Biochemist: Which surface of prostaglandin E synthase 3 does this 85-residue helical minibinder cover?

The target sequence is: MQPASAKWYDRRDYVFIEFCVEDSKDVNVNFEKLTFSCLRGSDNFKHLNEIDLFHCIDSNDCKHKRTDRSIFCCLRKGESGQSWPRLTKERAKLNWLSVDFNNWKDWEDDSDEDMSNFDHFSEDSQNSDDEKMPDLE

The starting binder is: SLMLELEYAEYYAMEFRANLGEPNPELDSILAQISSAVDDPNVTKSRAVRVARALYYFMRRAARTPLQRRMARFVRKRLDRIEAQ

Predicted structure:
């Protein structure tokens, strides 16, 4: 058994995890311990992920949805507004887990700010070391 | 808090390292400095700024993909929060 690849991000009230398994079968998600298991559709290989979460969740208000491409989990934070700098208690980078940076938001600061101002060009401050910046990216 | 912002920076550094896909001694050195700062409950603002700034400028120089540039922008946000402490 191997863990399925997963990516995650959080919001003020929720943590989202996507398990990247195509054509999954026998999907089981236990929100009490956070465990995920399934069979991979192509060859019935068994996946198992055991996740020791950074903060508590309300296991009675969590849900998941299977599609042909993945299993998407929505976890209700046990305490709204808690920051999750990582998904797990363990500080190590897990090879199967990555941050979903395309969906990542810094919801703590600017709940009402225009998120389009996060592009590279909005770094218009005059830093003392700005001459070290490459003229491209 | 300084510690929260450093925990974010540490994790973003690890994500960037994994995304590069190849060893980088400069990034490894920067990550070691950040991890040491995370382990110090008495970390100062000036030390937190120094390690977060080192990470940001490294990532800015090294980023080649849109995803890598996005990671750098999130680290810049952490640096700004540290500087505002």
């Amino acid at each position: 058994m191997q863990p399925a690849s997963a990516k995650w991000y959080d919001r003020r009230d929720y943590v989202f995890i996507e398990f990247c398994v195509e054509d999954s079968k026998d999907v089981n998600v236990n929100f009490e311990k956070l465990t995920f298991s399934c069979l991979r559709g192509s060859d019935n290989f068994k996946h198992l992920n055991e996740i020791d979460l950074f903060h508590c969740i309300d296991s009675n208000d969590c849900k998941h949805k299977r599609t042909d491409r993945s299993i998407f989990c929505c976890l209700r934070k046990g305490e709204s507004g808690q920051s999750w700098p990582r998904l797990t208690k363990e500080r190590a980078k897990l090879n199967w887990l990555s941050v979903d940076f395309n969906n990542w938001k810094d919801w703590e600061d600017d709940s009402d700010e225009d998120m389009s101002n996060f592009d590279h060009f909005s770094e218009d401050s005059q830093n003392s070391d700005d001459e070290k910046m490459p003229d491209l990216e | 808090s300084l510690m929260l912002e450093l925990e974010y920076a540490e994790y973003y550094a690890m994500e960037f390292r994994a995304n590069l896909g190849e060893p980088n001694p400069e990034l490894d050195s920067i990550l070691a400095q950040i991890s040491s700062a995370v382990d110090d409950p008495n970390v100062t603002k000036s030390r937190a700024v120094r390690v977060a700034r080192a990470l940001y400028y490294f990532m800015r120089r090294a980023a080649r993909t849109p995803l890598q540039r996005r990671m750098a922008r999130f680290v810049r946000k952490r640096l700004d929060r540290i500087e505002a402490q």

Structural biologist: It covers mostly loops, with a short stretch of strand. The target offers a basic patch at R86, R91 and K93, the aromatic pair F101 and W104, and an acidic run at D106, E108 and D109. The binder meets these chiefly through helices 1 and 4. All the structures and binding effects we discuss are inferred by computation, not measured.

Biochemist: What happens with S35->W and F74->W in the binder?

Structural biologist: S35 in helix 2 grazes the target's R91, while F74 in helix 4 rests against its F101 and W104. Computed binding goes down sharply. No reliable pose emerges, so there are no new contacts to read. A larger ring may crowd the aromatic pair, but either substitution could be responsible.

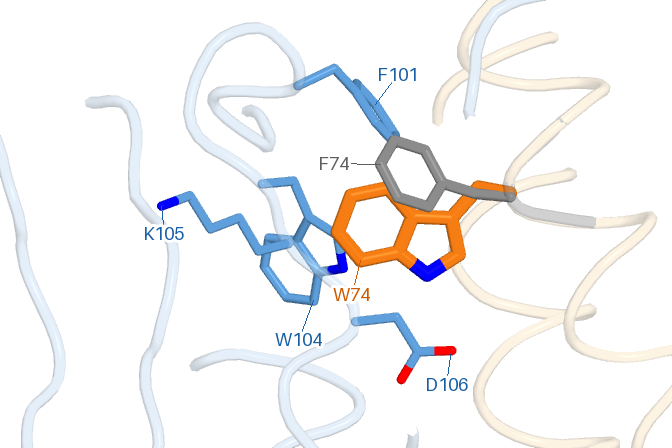
Binder F74->W near target F101, W104, K105 and D106, with the old side chain gray, the new one orange and target residues blue. Dashes in these pictures mark polar contacts in a single prediction; the text follows the consensus of the predictions, so the two can differ.

Biochemist: How about E15->Y with R78->Q?

Structural biologist: E15 in helix 1 touches target K93, S98, V99 and F101 and hydrogen-bonds to the V99 backbone. R78 in helix 4 forms salt bridges with target D106 and E108. Replacing both sends computed binding far down, and the binder cannot be placed with confidence. Each substitution removes a charge from the interface, so both are suspects.

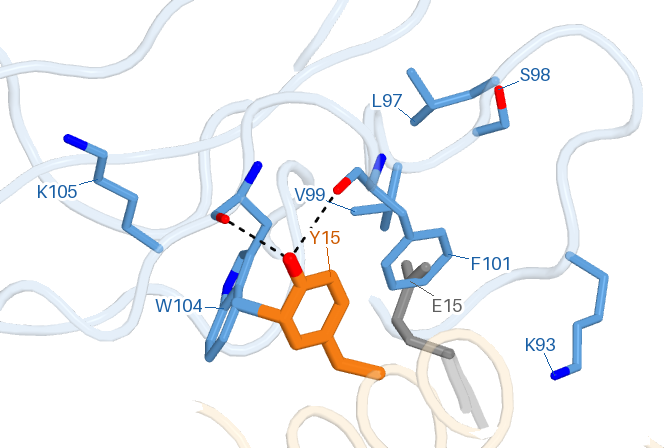
Binder E15->Y beside target K93, S98, V99 and F101.

Biochemist: And F74->H alone?

Structural biologist: This changes the ring lying against target F101 and W104. Computed binding goes down a long way, with no dependable pose. Histidine is smaller and more polar, which suggests that the aromatic pair needs a hydrophobic partner.

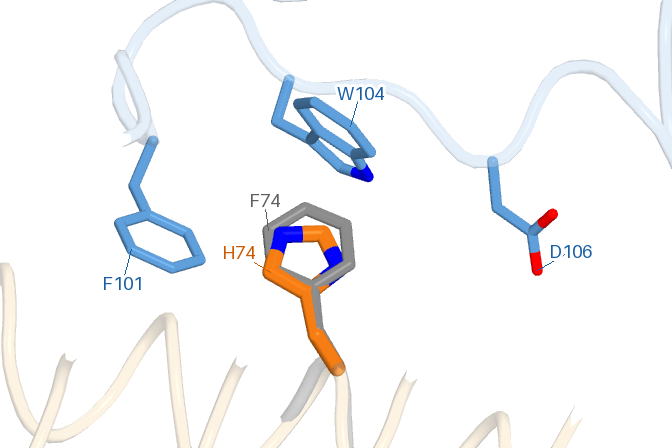
Binder F74->H beside target F101, W104 and D106.

Biochemist: What does E15->M with M71->L do?

Structural biologist: E15 bonds to the target's V99 backbone, and M71 in helix 4 leans on its F101. For this variant, computed binding goes down. The binder adopts a different pose, with M15 against target V99, F101 and W104, and L71 against W104. Methionine cannot reproduce glutamate's hydrogen bond, which may help set the orientation, though the leucine could also contribute.

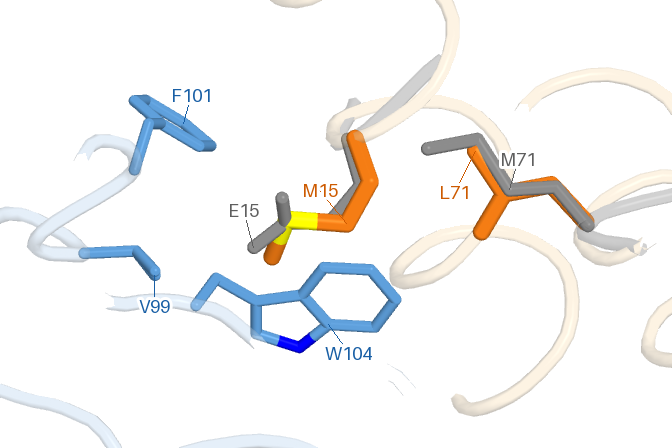
Binder E15->M and M71->L with target V99, F101 and W104.

Biochemist: What about E15->W together with R60->M?

Structural biologist: E15 lies along the target strand at S98 and V99, whereas R60 in helix 3 has no lasting target contact. Computed binding goes down steeply, leaving no trustworthy pose. A bulky ring in place of the acid seems the likelier cause, but this pair does not isolate it.

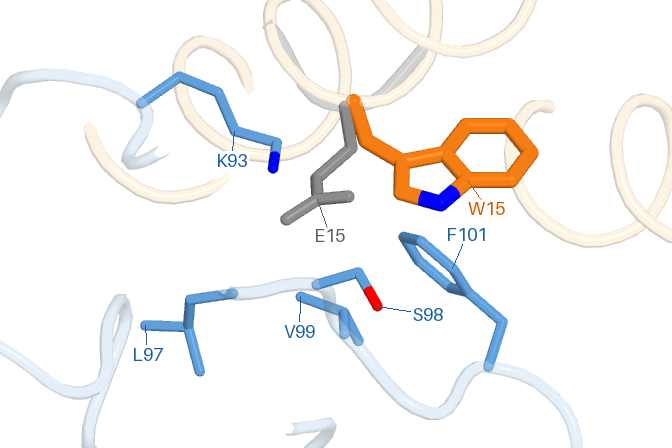
Binder E15->W near target K93, L97, S98, V99 and F101.

Biochemist: How do L4->H and Y12->F fare?

Structural biologist: Both are in helix 1. L4 touches target S83 and P85, while Y12 touches target F101 and hydrogen-bonds to W104. Together they take computed binding far down. In a shifted pose, H4 keeps only S83, and F12 contacts the aromatic pair without the hydrogen bond. Binder E7 loses its salt bridge to target R86, and binder E5 approaches the like-charged target E108. Lost polar contacts and added repulsion plausibly combine.

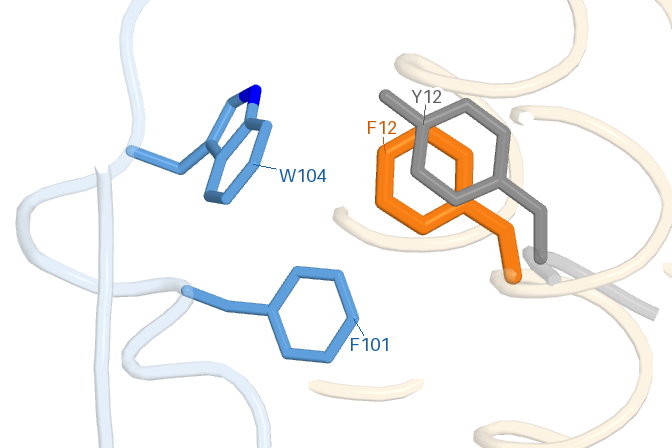
Binder Y12->F beside target F101 and W104.

Biochemist: What if the only substitution is E15->N?

Structural biologist: The glutamate reaches the target's V99 backbone and lies against its K93. With asparagine, computed binding goes down heavily and the pose becomes uncertain. Here position 15 alone is responsible. Polarity is apparently insufficient, and the site may need charge, reach or both.

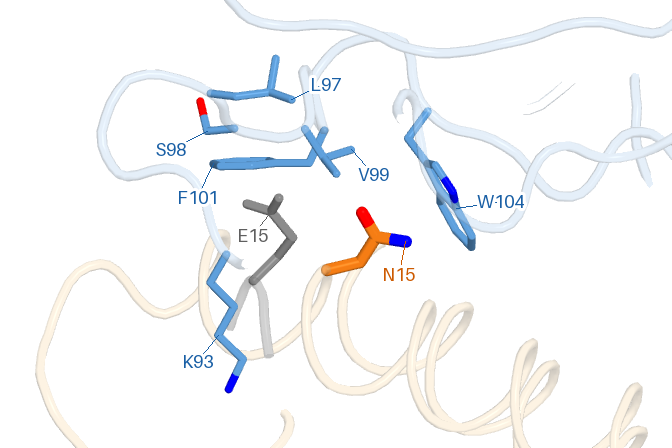
Binder E15->N near target K93, S98, V99 and F101.

Biochemist: And S35->W by itself?

Structural biologist: The serine only brushes target R91. Computed binding goes down. W35 lies against R91 and makes a backbone hydrogen bond with it, but the pose shifts and binder R70 loses its bonds to the backbone of target F101 and W104. The local gain seems to cost contacts elsewhere. The loss is milder than with F74->W included, suggesting that substitution does harm of its own.

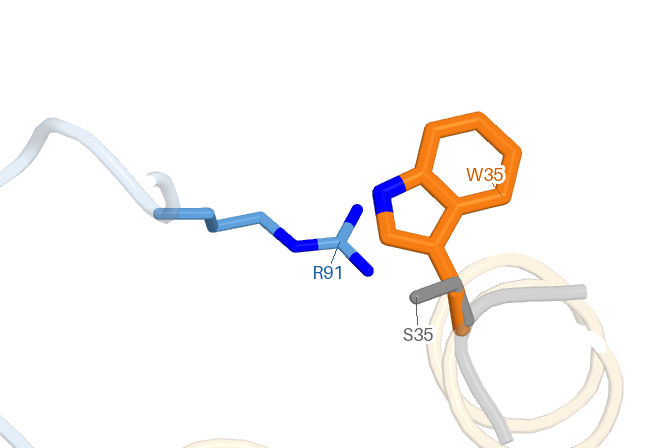
Binder S35->W beside target R91.

Biochemist: What comes of R76->K?

Structural biologist: R76 is in helix 4 and has no persistent partner on the target. Computed binding stays about level, so the starting design remains the current lead. The lysine finds no steady partner either, which probably explains the tolerance, although the pose moves and binder Y8 loses its hydrogen bond to target E108.

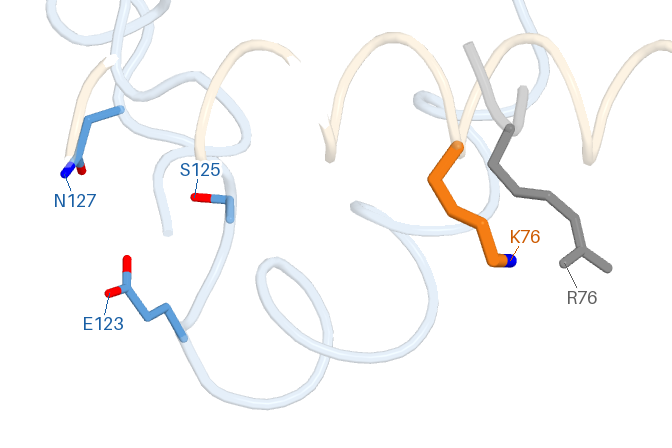
Binder R76->K with target E123, S125 and N127.

Biochemist: How about exchanging basic residues, with K77->R and R81->K?

Structural biologist: In helix 4, K77 touches target D106 and forms a salt bridge with D109, while R81 bridges to both. Computed binding goes up, and this variant becomes the current lead. R77 now pairs with target D106, and K81 with target E108. As the pose shifts, binder R73 meets target M133 and L136, though binder F74 leaves target F101. The exchanged side chains may fit the acidic loop better, but neither can take sole credit.

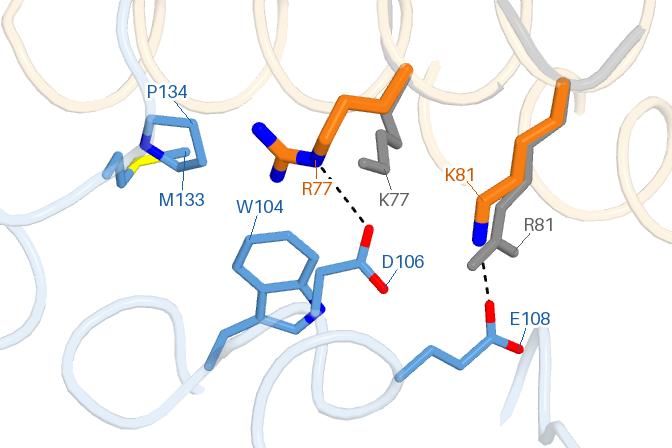
Binder K77->R and R81->K with target W104, D106, E108 and M133.

Biochemist: With those carried forward, what does Y8->K do?

Structural biologist: Y8 in helix 1 rests on target S83, W84 and P85. The lysine takes computed binding up and joins the current lead. K8 hydrogen-bonds to S83 and still touches P85. The binder resettles, bringing its Y11 onto target V99 and its E15 onto target S98, while its E7 loses the bridge to target R86. A flexible, positive side chain may suit a spot so near the acidic loop.

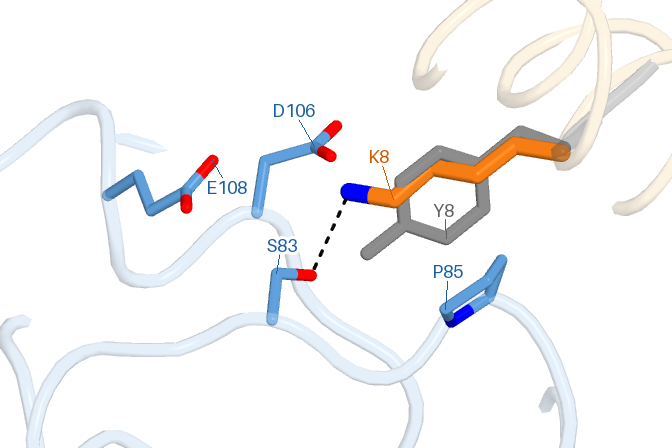
Binder Y8->K near target S83, P85, D106 and E108.

Biochemist: What follows from L4->G and R70->L?

Structural biologist: L4 now touches target P85, and R70 in helix 4 hydrogen-bonds to the backbone of target F101 and W104. Computed binding goes down by a wide margin. The pose shifts, G4 has no stable contact, and L70 simply lies against target F101 and N102. Leucine cannot supply arginine's hydrogen bonds, and glycine may also loosen the helix, so both could contribute.

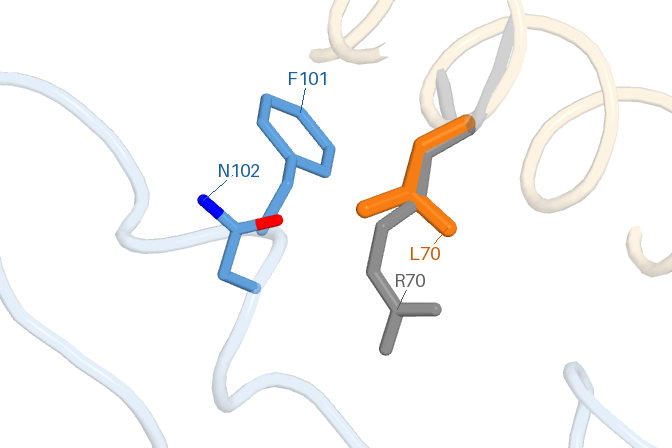
Binder R70->L beside target F101 and N102.

Biochemist: And K8->N with M71->L?

Structural biologist: K8 bonds to target S83 and touches P85, while M71 contacts target F101. This pair drives computed binding far down, and no convincing pose is found. Asparagine lacks lysine's reach and charge, but M71->L also appears in an earlier losing variant, so the blame stays unresolved.

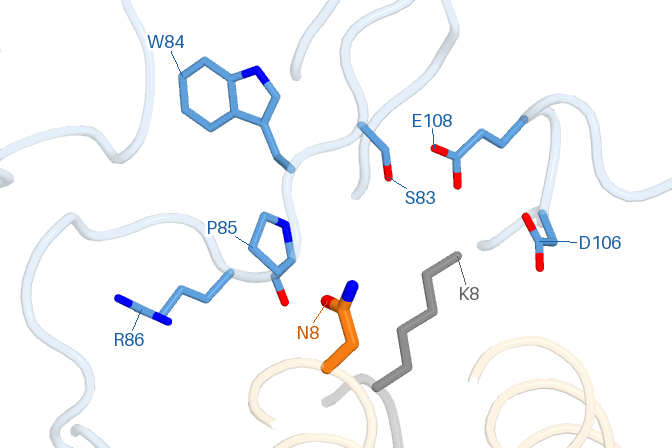
Binder K8->N near target S83, W84, P85 and E108.

Biochemist: What is the result of L67->A with F74->Y?

Structural biologist: From helix 4, L67 touches target F101, and F74 currently touches target F101, W104 and K105. Computed binding goes down greatly. A67 falls out of contact, while Y74 keeps W104 and hydrogen-bonds to its backbone. In the shifted pose, binder R70 loses its own bond to that backbone, and binder E15 leaves F101. The new hydrogen bond probably cannot make up for uncovering F101.

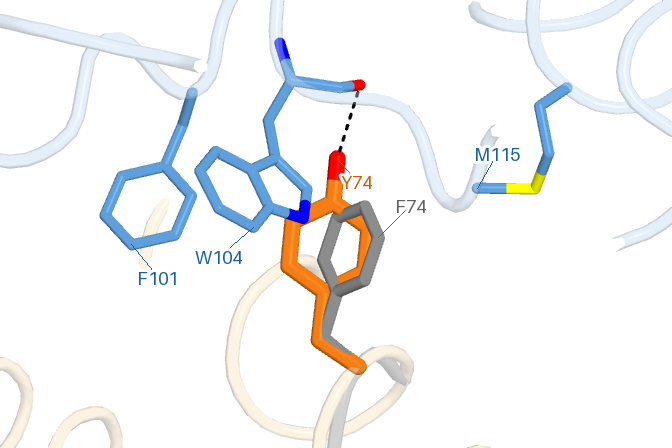
Binder F74->Y with target F101, W104 and M115.

Biochemist: How does R78->Q do on its own?

Structural biologist: In the current lead, R78 forms a salt bridge with target D106. Without it, computed binding goes down sharply. Q78 scarcely reaches D106, and the pose moves so that binder E5 nears target E108. Binder K81 picks up bridges to D106 and E108, yet these do not compensate, which suggests that the placement of the positive charge matters.

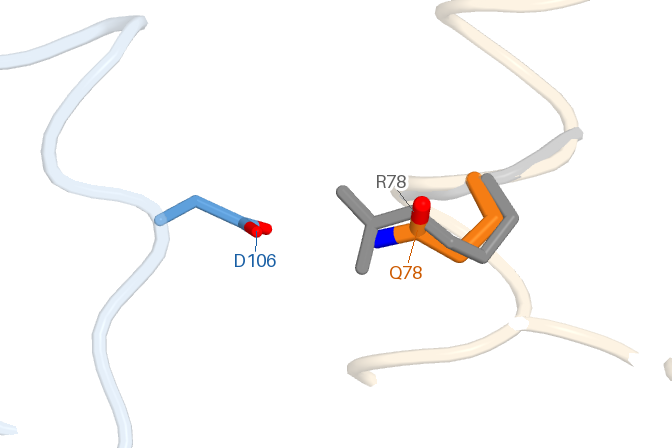
Binder R78->Q beside target D106.

Biochemist: What about Y11->T and M14->Q?

Structural biologist: In helix 1, Y11 lies against target R86 and V99, and M14 against target K93. Computed binding goes up, so both enter the current lead. T11 hydrogen-bonds to the target's P85 backbone, and Q14 to its R91 backbone while still touching K93. Binder E7 also regains its salt bridge with target R86. Polar side chains seem well matched to this loop's available backbone groups, though their separate contributions are unknown.

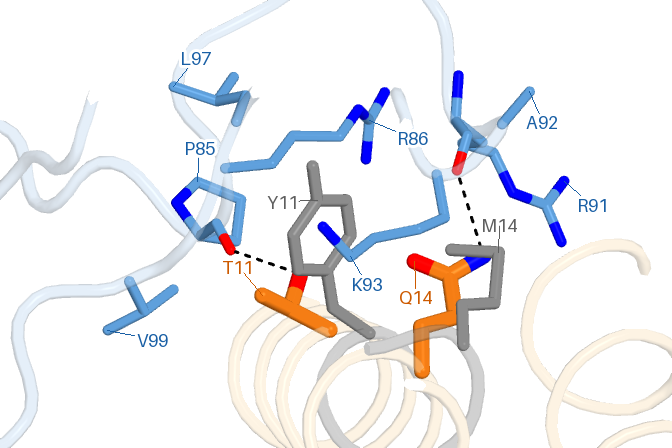
Binder Y11->T and M14->Q with target P85, R86, R91, K93 and V99.

Biochemist: What happens with S35->G and R70->K?

Structural biologist: S35 now makes a backbone hydrogen bond with target R91, and R70 bonds to the backbone of target F101 and W104. Computed binding is essentially unchanged, and neither substitution is kept. The pose shifts, with G35 preserving its bond and K70 merely touching F101. Arginine's hydrogen bonds therefore look dispensable here. Retaining a long, positive side chain may be enough, but the contacts do not settle why.

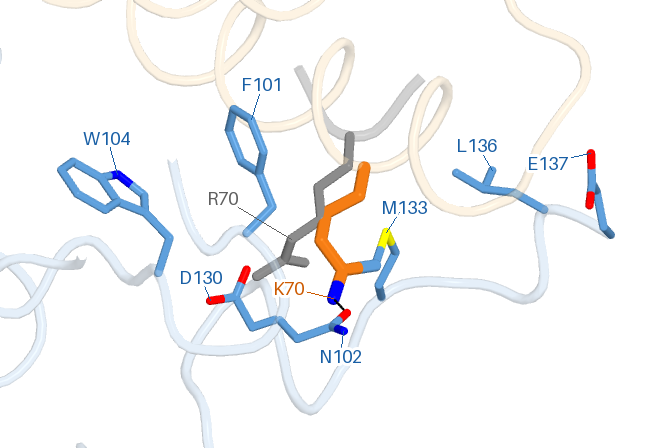
Binder R70->K near target F101, N102 and W104.

Biochemist: And E7->Q with E15->D?

Structural biologist: E7 in helix 1 touches target P85 and bridges to R86. E15 holds the target's V99 backbone and now also forms a salt bridge with its K93. Computed binding holds roughly steady, and the current lead stands. Q7 keeps only P85, while D15 retains both the salt bridge and the backbone bond despite a shift in pose. Set beside asparagine, aspartate suggests that charge matters more than length at position 15, although the surrounding designs differ.

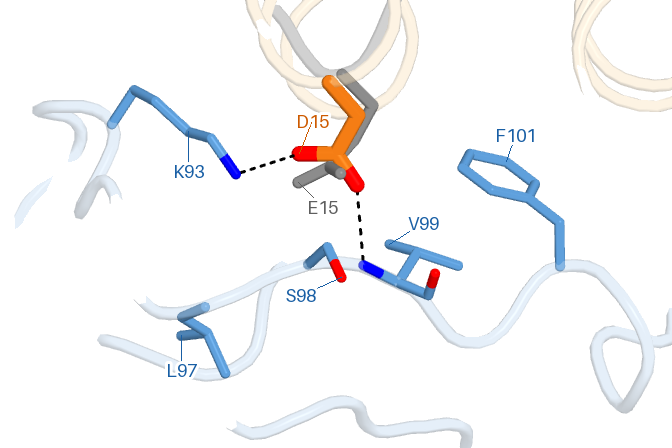
Binder E15->D beside target K93, S98, V99 and F101.

Biochemist: Which design comes out best overall?

Structural biologist: The one carrying Y8->K, Y11->T, M14->Q, K77->R and R81->K. From the start to this design, computed binding goes up a great deal, and its interface is predicted with confidence.

Its sequence is: SLMLELEKAETYAQEFRANLGEPNPELDSILAQISSAVDDPNVTKSRAVRVARALYYFMRRAARTPLQRRMARFVRRRLDKIEAQ

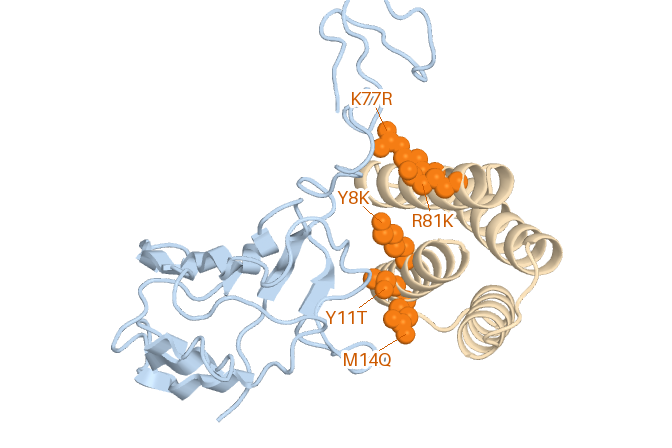
The whole final complex, with the target pale blue, the binder pale orange and side chains that differ from the start as orange spheres.

Biochemist: So what does this target want from a binder?

Structural biologist: The predictions favor an acid at binder position 15, facing target K93 and the V99 backbone. They favor hydrophobic cover for target F101 and W104, supplied by binder Y12, L67, M71 and especially F74. The target's acidic loop is best met by basic side chains at binder positions 77, 78 and 81, with R78 on target D106 the clearest case. Along helix 1, the preference is for lysine at 8, which reaches target S83 and E108 in the final model, and for threonine at 11 together with glutamine at 14, bonding to the target backbone.

The predictions disfavor neutral replacements for binder E15 or R78, histidine at 74 and tryptophan at 35. Larger rings at 74, smaller residues at 4 or 67, and poses that bring binder E5 near target E108 also look worth avoiding, though each is seen only alongside other changes.